Mutating a minibinder against a SnoaL-like domain

A leucine sat in a target loop just ahead of a helix, with a proline on one side and an isoleucine on the other. This greasy ridge, with positively charged residues nearby, was the binding site on a SnoaL-like domain from Enterobacterales.

Target: MSDAEALLARFTQFYTTLDAARLVDLPDVYHRDIHFIDPVGEHQGLSSLEAYFQRLISKLNTCCFTLTDIQHHDQQVSVCWQMAYAHPRLRRGALLRLEGISLLRFTEQRIIYQRDYYDMGAMLYEHIPLIGGVILQLKKRLQA

Starting binder, 67 residues: MNVTDEELAGMGPEDMEIKEEHGLTPKQLMEVVQRVVDKMLADKDPEEDALDKYDRILDEVIAEVLS

Structure prediction before any mutation:
């Protein structure tokens, strides 16, 4: 098994059921100098990333990822995924789904760079009462 | 067609729950929506949780609209 395949197995395992107990495994997946970027913000280093994941996970009843397409070239990987999640304050805790893509770079068998691309409106704001309705009406106007 | 009726037809169960809880008329509900959107866009605190910010702003706006 190549170094990339071994890392992707740990990455996949880490995200399959993402909960607070899993966070002890962050150093097995991420390099100490990790630069993590998503639509919400930007984080440098394991302490910052752990604090961020702890905040997100503490708000969710469940968070599970399914990886669908993985493209690997050299020290770079792109991963398509689907997230299934439930937040008690969104849609009365209904199970929600979101698709996204992650761009990864790795060194020393750990991820040193991750950039997540996903629709933050679809993840959060479209589900917030009153505001979500505005967003959906605006999107309807674009579908002329 | 009444613009208010069309707007209400686009609202979900949670939106109507807010209207009923606070005794808002359809016009007041639309004013609440407008003010909440405006204040959410103007509030630039990056550290506040988005749902906590929403709850705080919603309470503030409802108080303003009903005053």
């Amino acid at each position: 098994m190549s170094d990339a395949e071994a890392l992707l197995a740990r990455f996949t395992q880490f995200y399959t059921t993402l909960d607070a107990a899993r966070l002890v495994d962050l150093p097995d997946v991420y390099h100490r100098d990790i630069h993590f970027i998503d639509p919400v913000g930007e984080h440098q280093g394991l302490s910052s990333l752990e604090a961020y994941f702890q905040r997100l996970i503490s708000k969710l009843n469940t968070c599970c990822f399914t990886l669908t397409d993985i493209q690997h070239h050299d020290q770079q990987v792109s991963v398509c995924w689907q997230m299934a999640y439930a937040h008690p304050r969104l849609r009365r805790g209904a199970l929600l789904r979101l698709e996204g893509i992650s761009l990864l770079r790795f060194t020393e068998q750990r991820i040193i760079y991750q950039r997540d691309y996903y629709d933050m409106g679809a993840m959060l704001y479209e589900h917030i009462p009153l505001i979500g309705g505005v967003i959906l009406q605006l999107k309807k106007r674009l579908q002329a | 067609m009444n613009v208010t009726d069309e707007e209400l037809a686009g609202m979900g169960p949670e939106d109507m729950e807010i209207k009923e809880e606070h005794g808002l008329t359809p016009k007041q509900l639309m004013e609440v929506v407008q003010r909440v959107v405006d204040k959410m866009l103007a509030d630039k605190d990056p550290e506040e949780d988005a749902l906590d910010k929403y709850d705080r702003i919603l309470d503030e706006v409802i108080a303003e609209v009903l005053s």

The binder's second, third and fourth helices gathered around that leucine, Leu130, and its neighbors. All structures and binding verdicts here came from computation, not measurement. Each candidate was built on and compared with the best design so far, the template.

Candidate 1. Binder tyrosine 54, in helix 4, became phenylalanine. It had rested against target Ile128, Pro129 and Ile131 and hydrogen-bonded to the Pro129 backbone. The swap was predicted to leave an equally good binder, so the template stood. Phe54 lost the bond but kept the packing and reached Leu130, suggesting that the ring mattered more than its hydroxyl.

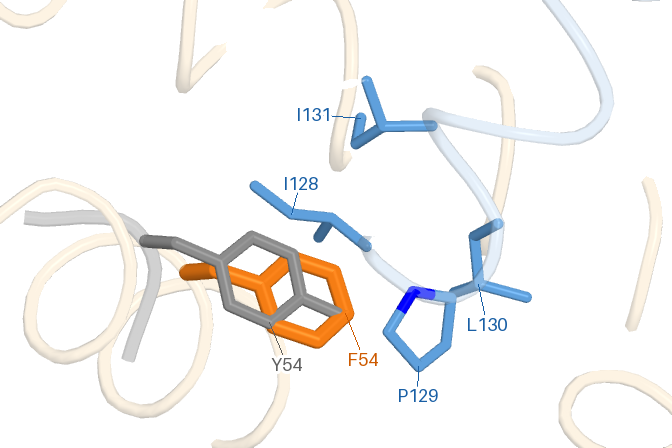
Tyrosine 54 to phenylalanine beside target Ile128 through Ile131, with the old side chain gray, the new one orange and target residues blue. Throughout, dashed lines are the polar contacts of just the one model drawn; the discussion ignores those that don't recur across predictions.

Candidate 2. Binder aspartate 49, a loop residue salt-bridged to target Lys59, became glutamate. As I read the prediction, this was a non-event for binding, and it was not kept. Glu49 paired with both Lys59 and Arg55, so the preserved negative charge seemed to serve at either length.

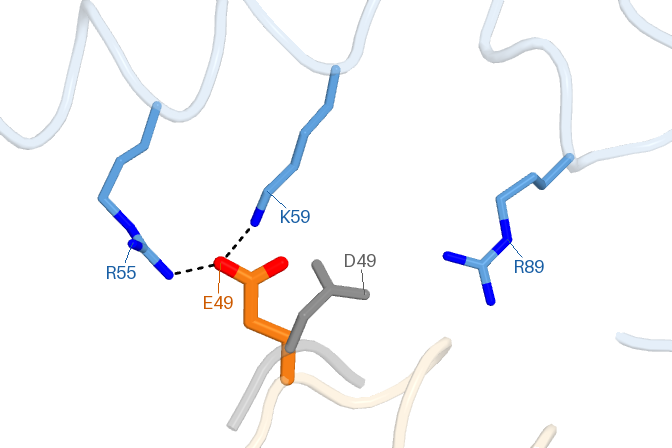
Aspartate 49 to glutamate, with target Arg55, Lys59 and Arg89.

Candidate 3. Binder leucines 51 and 58, in helix 4, both became lysine. Leu51 had nestled among target His87, Arg89, Leu90, Leu124 and Ile128, while Leu58 grazed Leu130. Predicted binding went sharply down, and the pair was dropped. No reliable complex emerged, plausibly because charges had replaced greasy side chains facing hydrophobic surface.

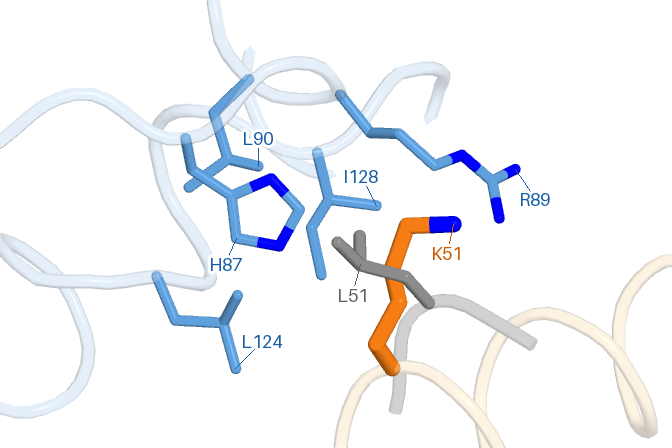
Leucine 51 to lysine, with target His87, Arg89, Leu90, Leu124 and Ile128.

Candidate 4. Binder leucine 29, in helix 3 and only brushing target Leu130, became phenylalanine. This made a stronger predicted binder and the new template. Phe29 settled against Leu130, its larger ring probably filling space the leucine had left, although binder Glu14 lost touch with Pro129.

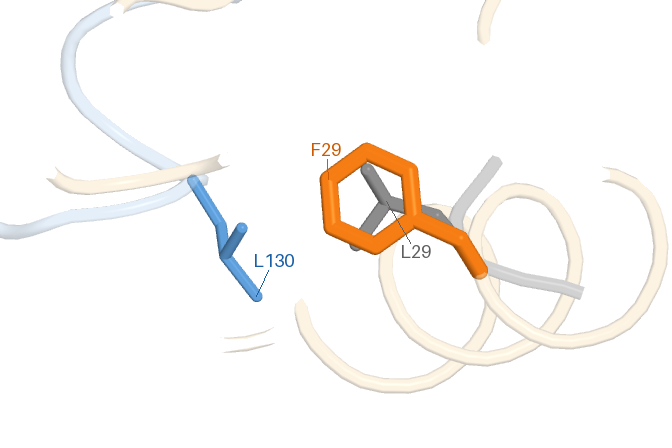
Leucine 29 to phenylalanine, with target Leu130.

Candidate 5. Binder glutamate 14, in helix 2 and now salt-bridged to target Arg91, became glutamine. The computed result was a wash, and the template stayed. Gln14 hydrogen-bonded to the His127 backbone and leaned on Pro129, apparently a fair trade for the salt bridge.

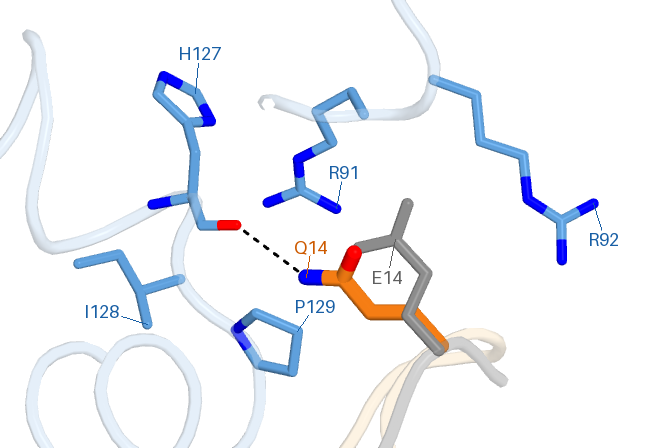
Glutamate 14 to glutamine, with target Arg91, Arg92, His127, Ile128 and Pro129.

Candidate 6. Binder phenylalanine 29, against target Leu130, became tryptophan, and aspartate 49, paired with Lys59, became histidine. Modelled binding fell steeply, and neither was kept. The binder had no trustworthy placement. Tryptophan may have been too bulky, or the lost negative charge may have hurt.

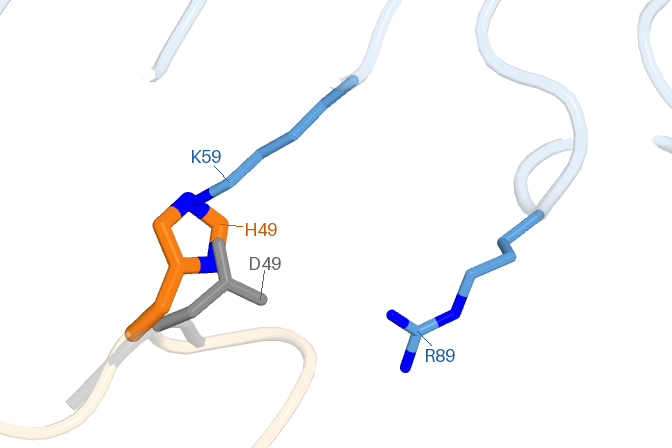
Aspartate 49 to histidine near target Lys59 and Arg89, with the variant laid onto the template's pose.

Candidate 7. Binder glutamate 14, paired with target Arg91, again became glutamine, and alanine 50, in helix 4 against Tyr125, became valine. The pair gave a stronger predicted binder, which became the template. Gln14 again met His127 and Pro129, Val50 touched Leu124 as well as Tyr125, and binder Gly10 gained a backbone hydrogen bond to Gln137. Since the glutamine alone had been neutral, valine's extra hydrophobic bulk was the likely help, alone or in combination.

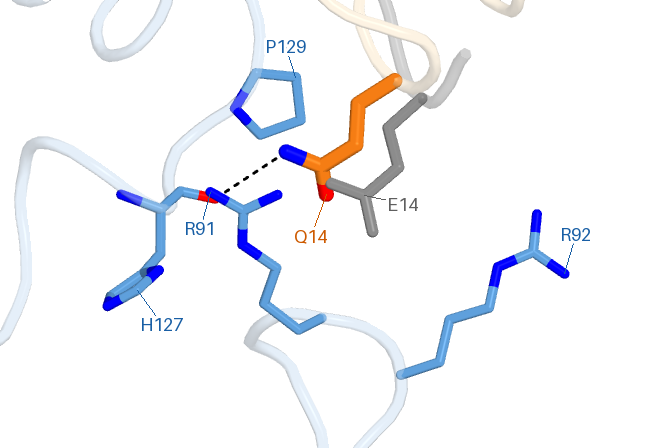
Glutamate 14 to glutamine, with target Arg91, Arg92, His127 and Pro129.

Candidate 8. Binder asparagine 2, a loop residue without a steady partner, became arginine, and glycine 10, in helix 1 with its backbone bonded to target Gln137, became threonine. I read this as a predicted gain for binding, and both were carried forward. The Arg2 backbone hydrogen-bonded to Arg141, and Thr10 bonded to Gln137. Together they may have secured the binder's N-terminal region along the target helix.

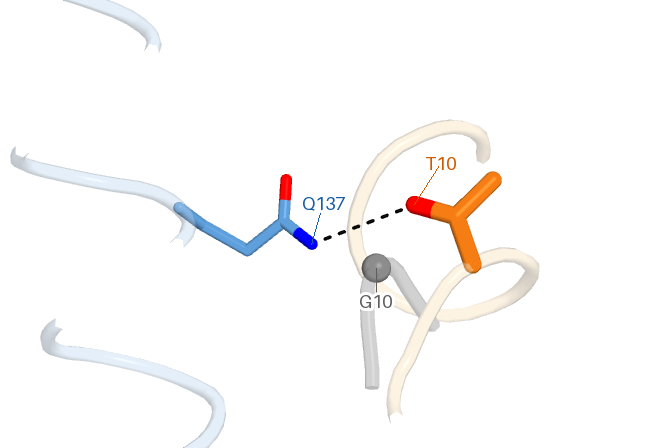
Glycine 10 to threonine, with target Gln137.

Candidate 9. Binder glutamate 7, in helix 1, became alanine, and aspartate 15, in helix 2, became asparagine. Glu7 had touched target Gln137 and salt-bridged Arg141, while Asp15 lay against Leu130 and hydrogen-bonded to its backbone. Predicted binding dropped a long way, and the template stood. Asn15 kept those contacts, but Ala7 only packed against Gly133 and Gln137. Despite some new contacts elsewhere, binder Arg2, Met11 and Gln14 lost their holds on Arg141, Leu130 and the His127 backbone, respectively. Removing either negative charge could have caused the shift.

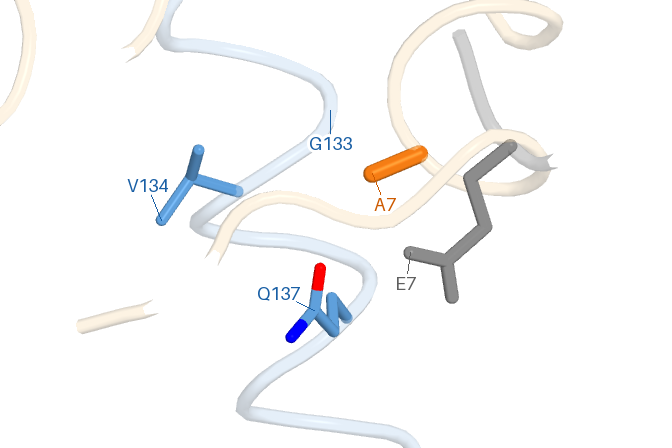
Glutamate 7 to alanine near target Gly133, Val134 and Gln137, with the old binder laid onto the new pose.

Candidate 10. Binder aspartate 15, bonded to the target Leu130 backbone, became leucine, and tyrosine 54, against Ile128, Pro129 and Ile131, became phenylalanine. These swaps left a much weaker predicted binder and were discarded. No dependable complex formed. Phe54 had been harmless on an earlier template, so suspicion fell on Leu15, whose side chain cannot hydrogen-bond.

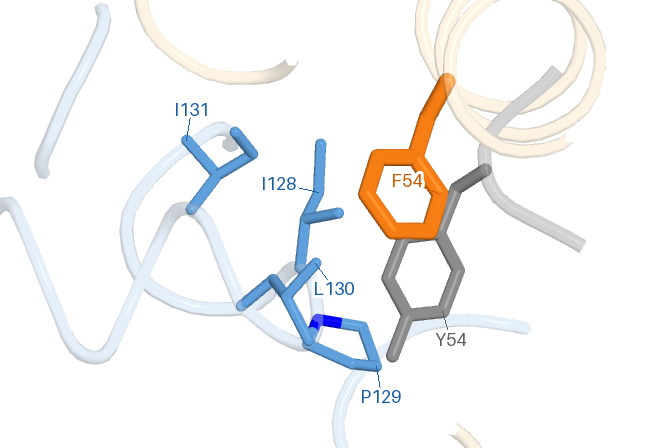
Tyrosine 54 to phenylalanine, with target Ile128 through Ile131.

Candidate 11. Binder valine 32, in helix 3 and just reaching target Leu130, became asparagine, and aspartate 55, in helix 4 and salt-bridged to Arg89, became threonine. By the prediction, this was a heavy loss for binding, and the template stayed. The binder's position became uncertain, perhaps from a polar group near the greasy ridge, the missing charge, or both.

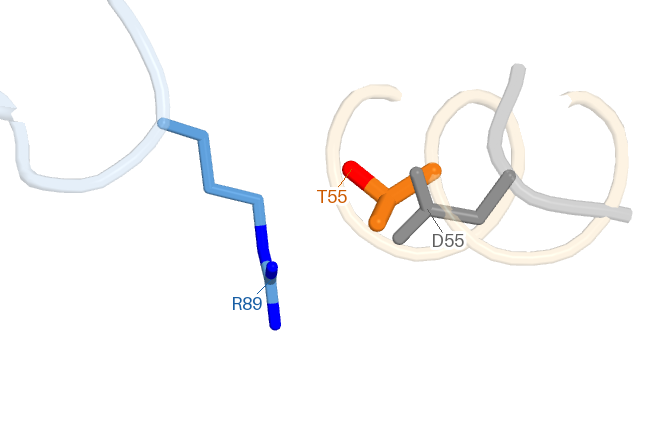
Aspartate 55 to threonine, with target Arg89.

Candidate 12. Binder threonine 10, hydrogen-bonded to target Gln137, became isoleucine, and aspartate 15, bonded to the Leu130 backbone, became leucine. Computed binding plunged, and the pair was dropped. No convincing arrangement remained. Both mutations removed polar side chains, though Leu15's recurrence strengthened the case against it.

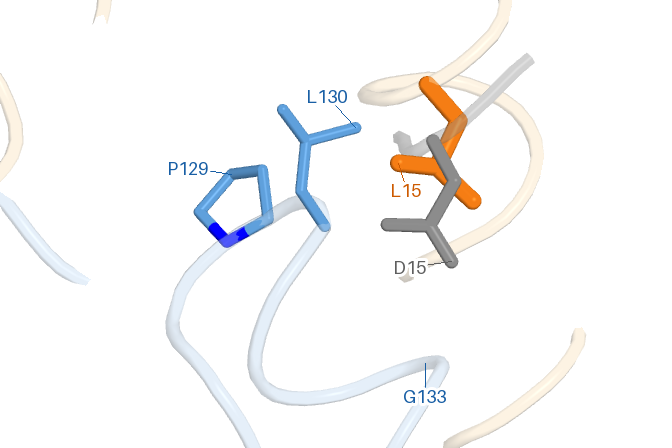
Aspartate 15 to leucine, with target Pro129, Leu130 and Gly133.

Candidate 13. Binder glutamate 17, in helix 2 and salt-bridged to target Arg92, became tyrosine, and aspartate 55, paired with Arg89, became glutamate. The result was predicted to bind about equally well, so the template stood. Tyr17 found no lasting partner, while Glu55 kept the Arg89 bridge. Position 17's salt bridge therefore looked dispensable.

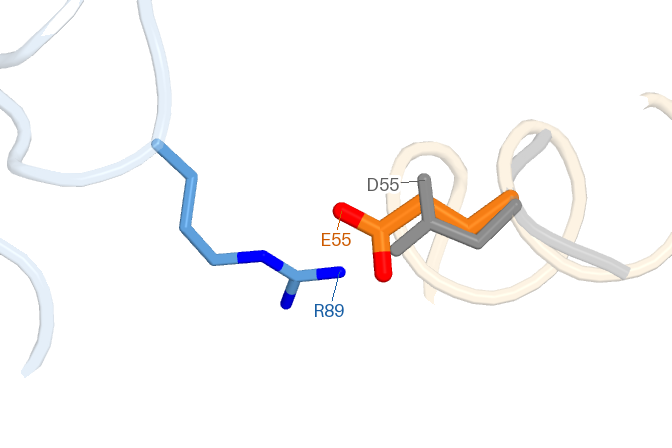
Aspartate 55 to glutamate, with target Arg89.

Candidate 14. Binder methionine 1, at the chain's tip against target Val134 and Leu138, became valine, and leucine 58, skimming Leu130, became phenylalanine. I counted this a predicted gain, and it became the template. Val1 kept only Leu138, while Phe58 packed against Leu130. Binder Glu21 paired with Arg92 and Val50 reached Ile128, though Tyr54 lost its Pro129 hydrogen bond. Fuller coverage of Leu130 was a plausible reason, but neither mutation was tested alone.

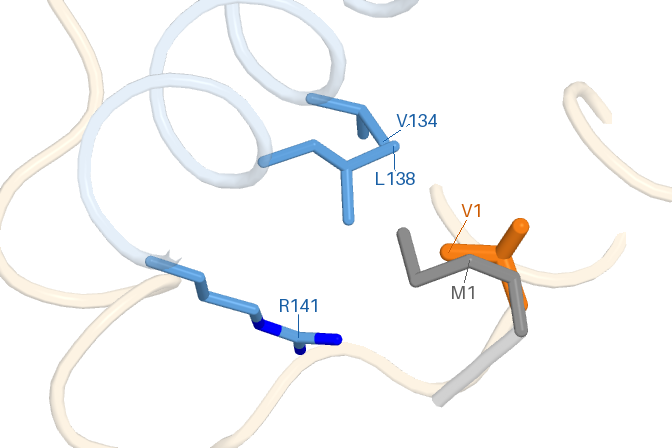
Methionine 1 to valine, with target Val134, Leu138 and Arg141.

Candidate 15. Binder arginine 2, its backbone bonded to target Arg141, became leucine, and aspartate 49, now bridging Lys59 and Arg89, became asparagine. Predicted binding sank far, and neither was kept. The model could not place the binder reliably. Leucine could still make a backbone bond, so I suspected the lost charge at 49, consistent with the glutamate and histidine results.

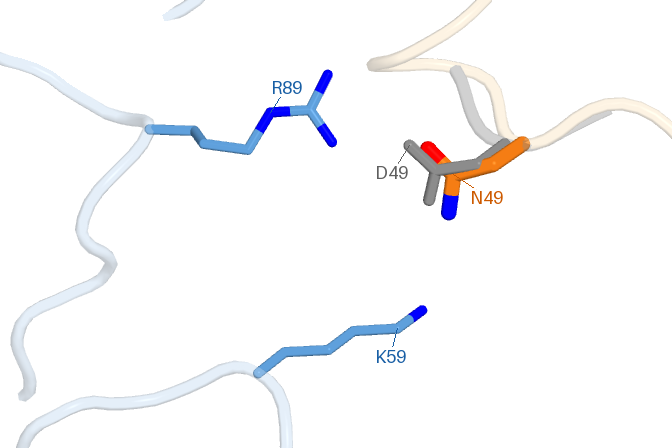
Aspartate 49 to asparagine near target Lys59 and Arg89, with the variant laid onto the template's pose.

Candidate 16. Binder aspartate 15, bonded to the target Leu130 backbone, became asparagine, and methionine 40, in helix 3 against Ile131, became glutamate. This left a far weaker predicted binder, and the template stood. No credible complex appeared. A charge against Ile131 was probably costly, but Asn15 had also featured in an earlier steep decline.

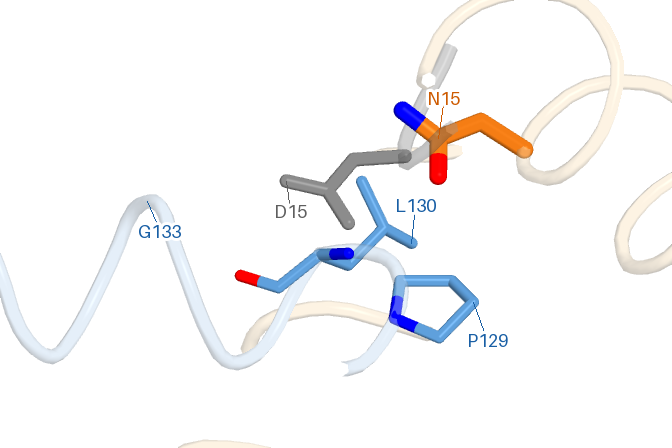
Aspartate 15 to asparagine, with target Pro129, Leu130 and Gly133.

The best design overall was candidate 14, carrying Val1, Arg2, Thr10, Gln14, Phe29, Val50 and Phe58. Its interface was confidently modelled, and its predicted binding was far better than the start's.

Final binder: VRVTDEELATMGPQDMEIKEEHGLTPKQFMEVVQRVVDKMLADKDPEEDVLDKYDRIFDEVIAEVLS

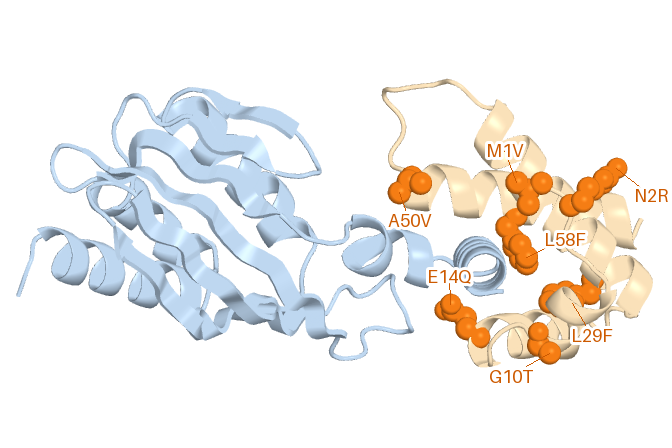
The final complex, with the target pale blue, the binder pale orange and the side chains that differ from the start as orange spheres.

Above all, the predictions favored hydrophobic cover for the target's Ile128 to Ile131 ridge. Binder Phe29, Phe58, Met11 and Ile18 surrounded Leu130, Val36 and Met40 covered Ile131, and Val50 and Leu51 met Ile128. Position 54 accepted either tyrosine or phenylalanine.

Around that core, they favored aspartate at binder position 15 for the Leu130 backbone, and aspartate or glutamate at 49 and 55 for target Lys59 and Arg89. Binder Glu7 and Thr10 supplied polar partners for Arg141 and Gln137.

The mutations to avoid, all seen only in pairs, were those that put charged or polar side chains at binder positions 32, 40, 51 or 58, enlarged 29 to tryptophan, or removed the negative charge at 7, 15, 49 or 55.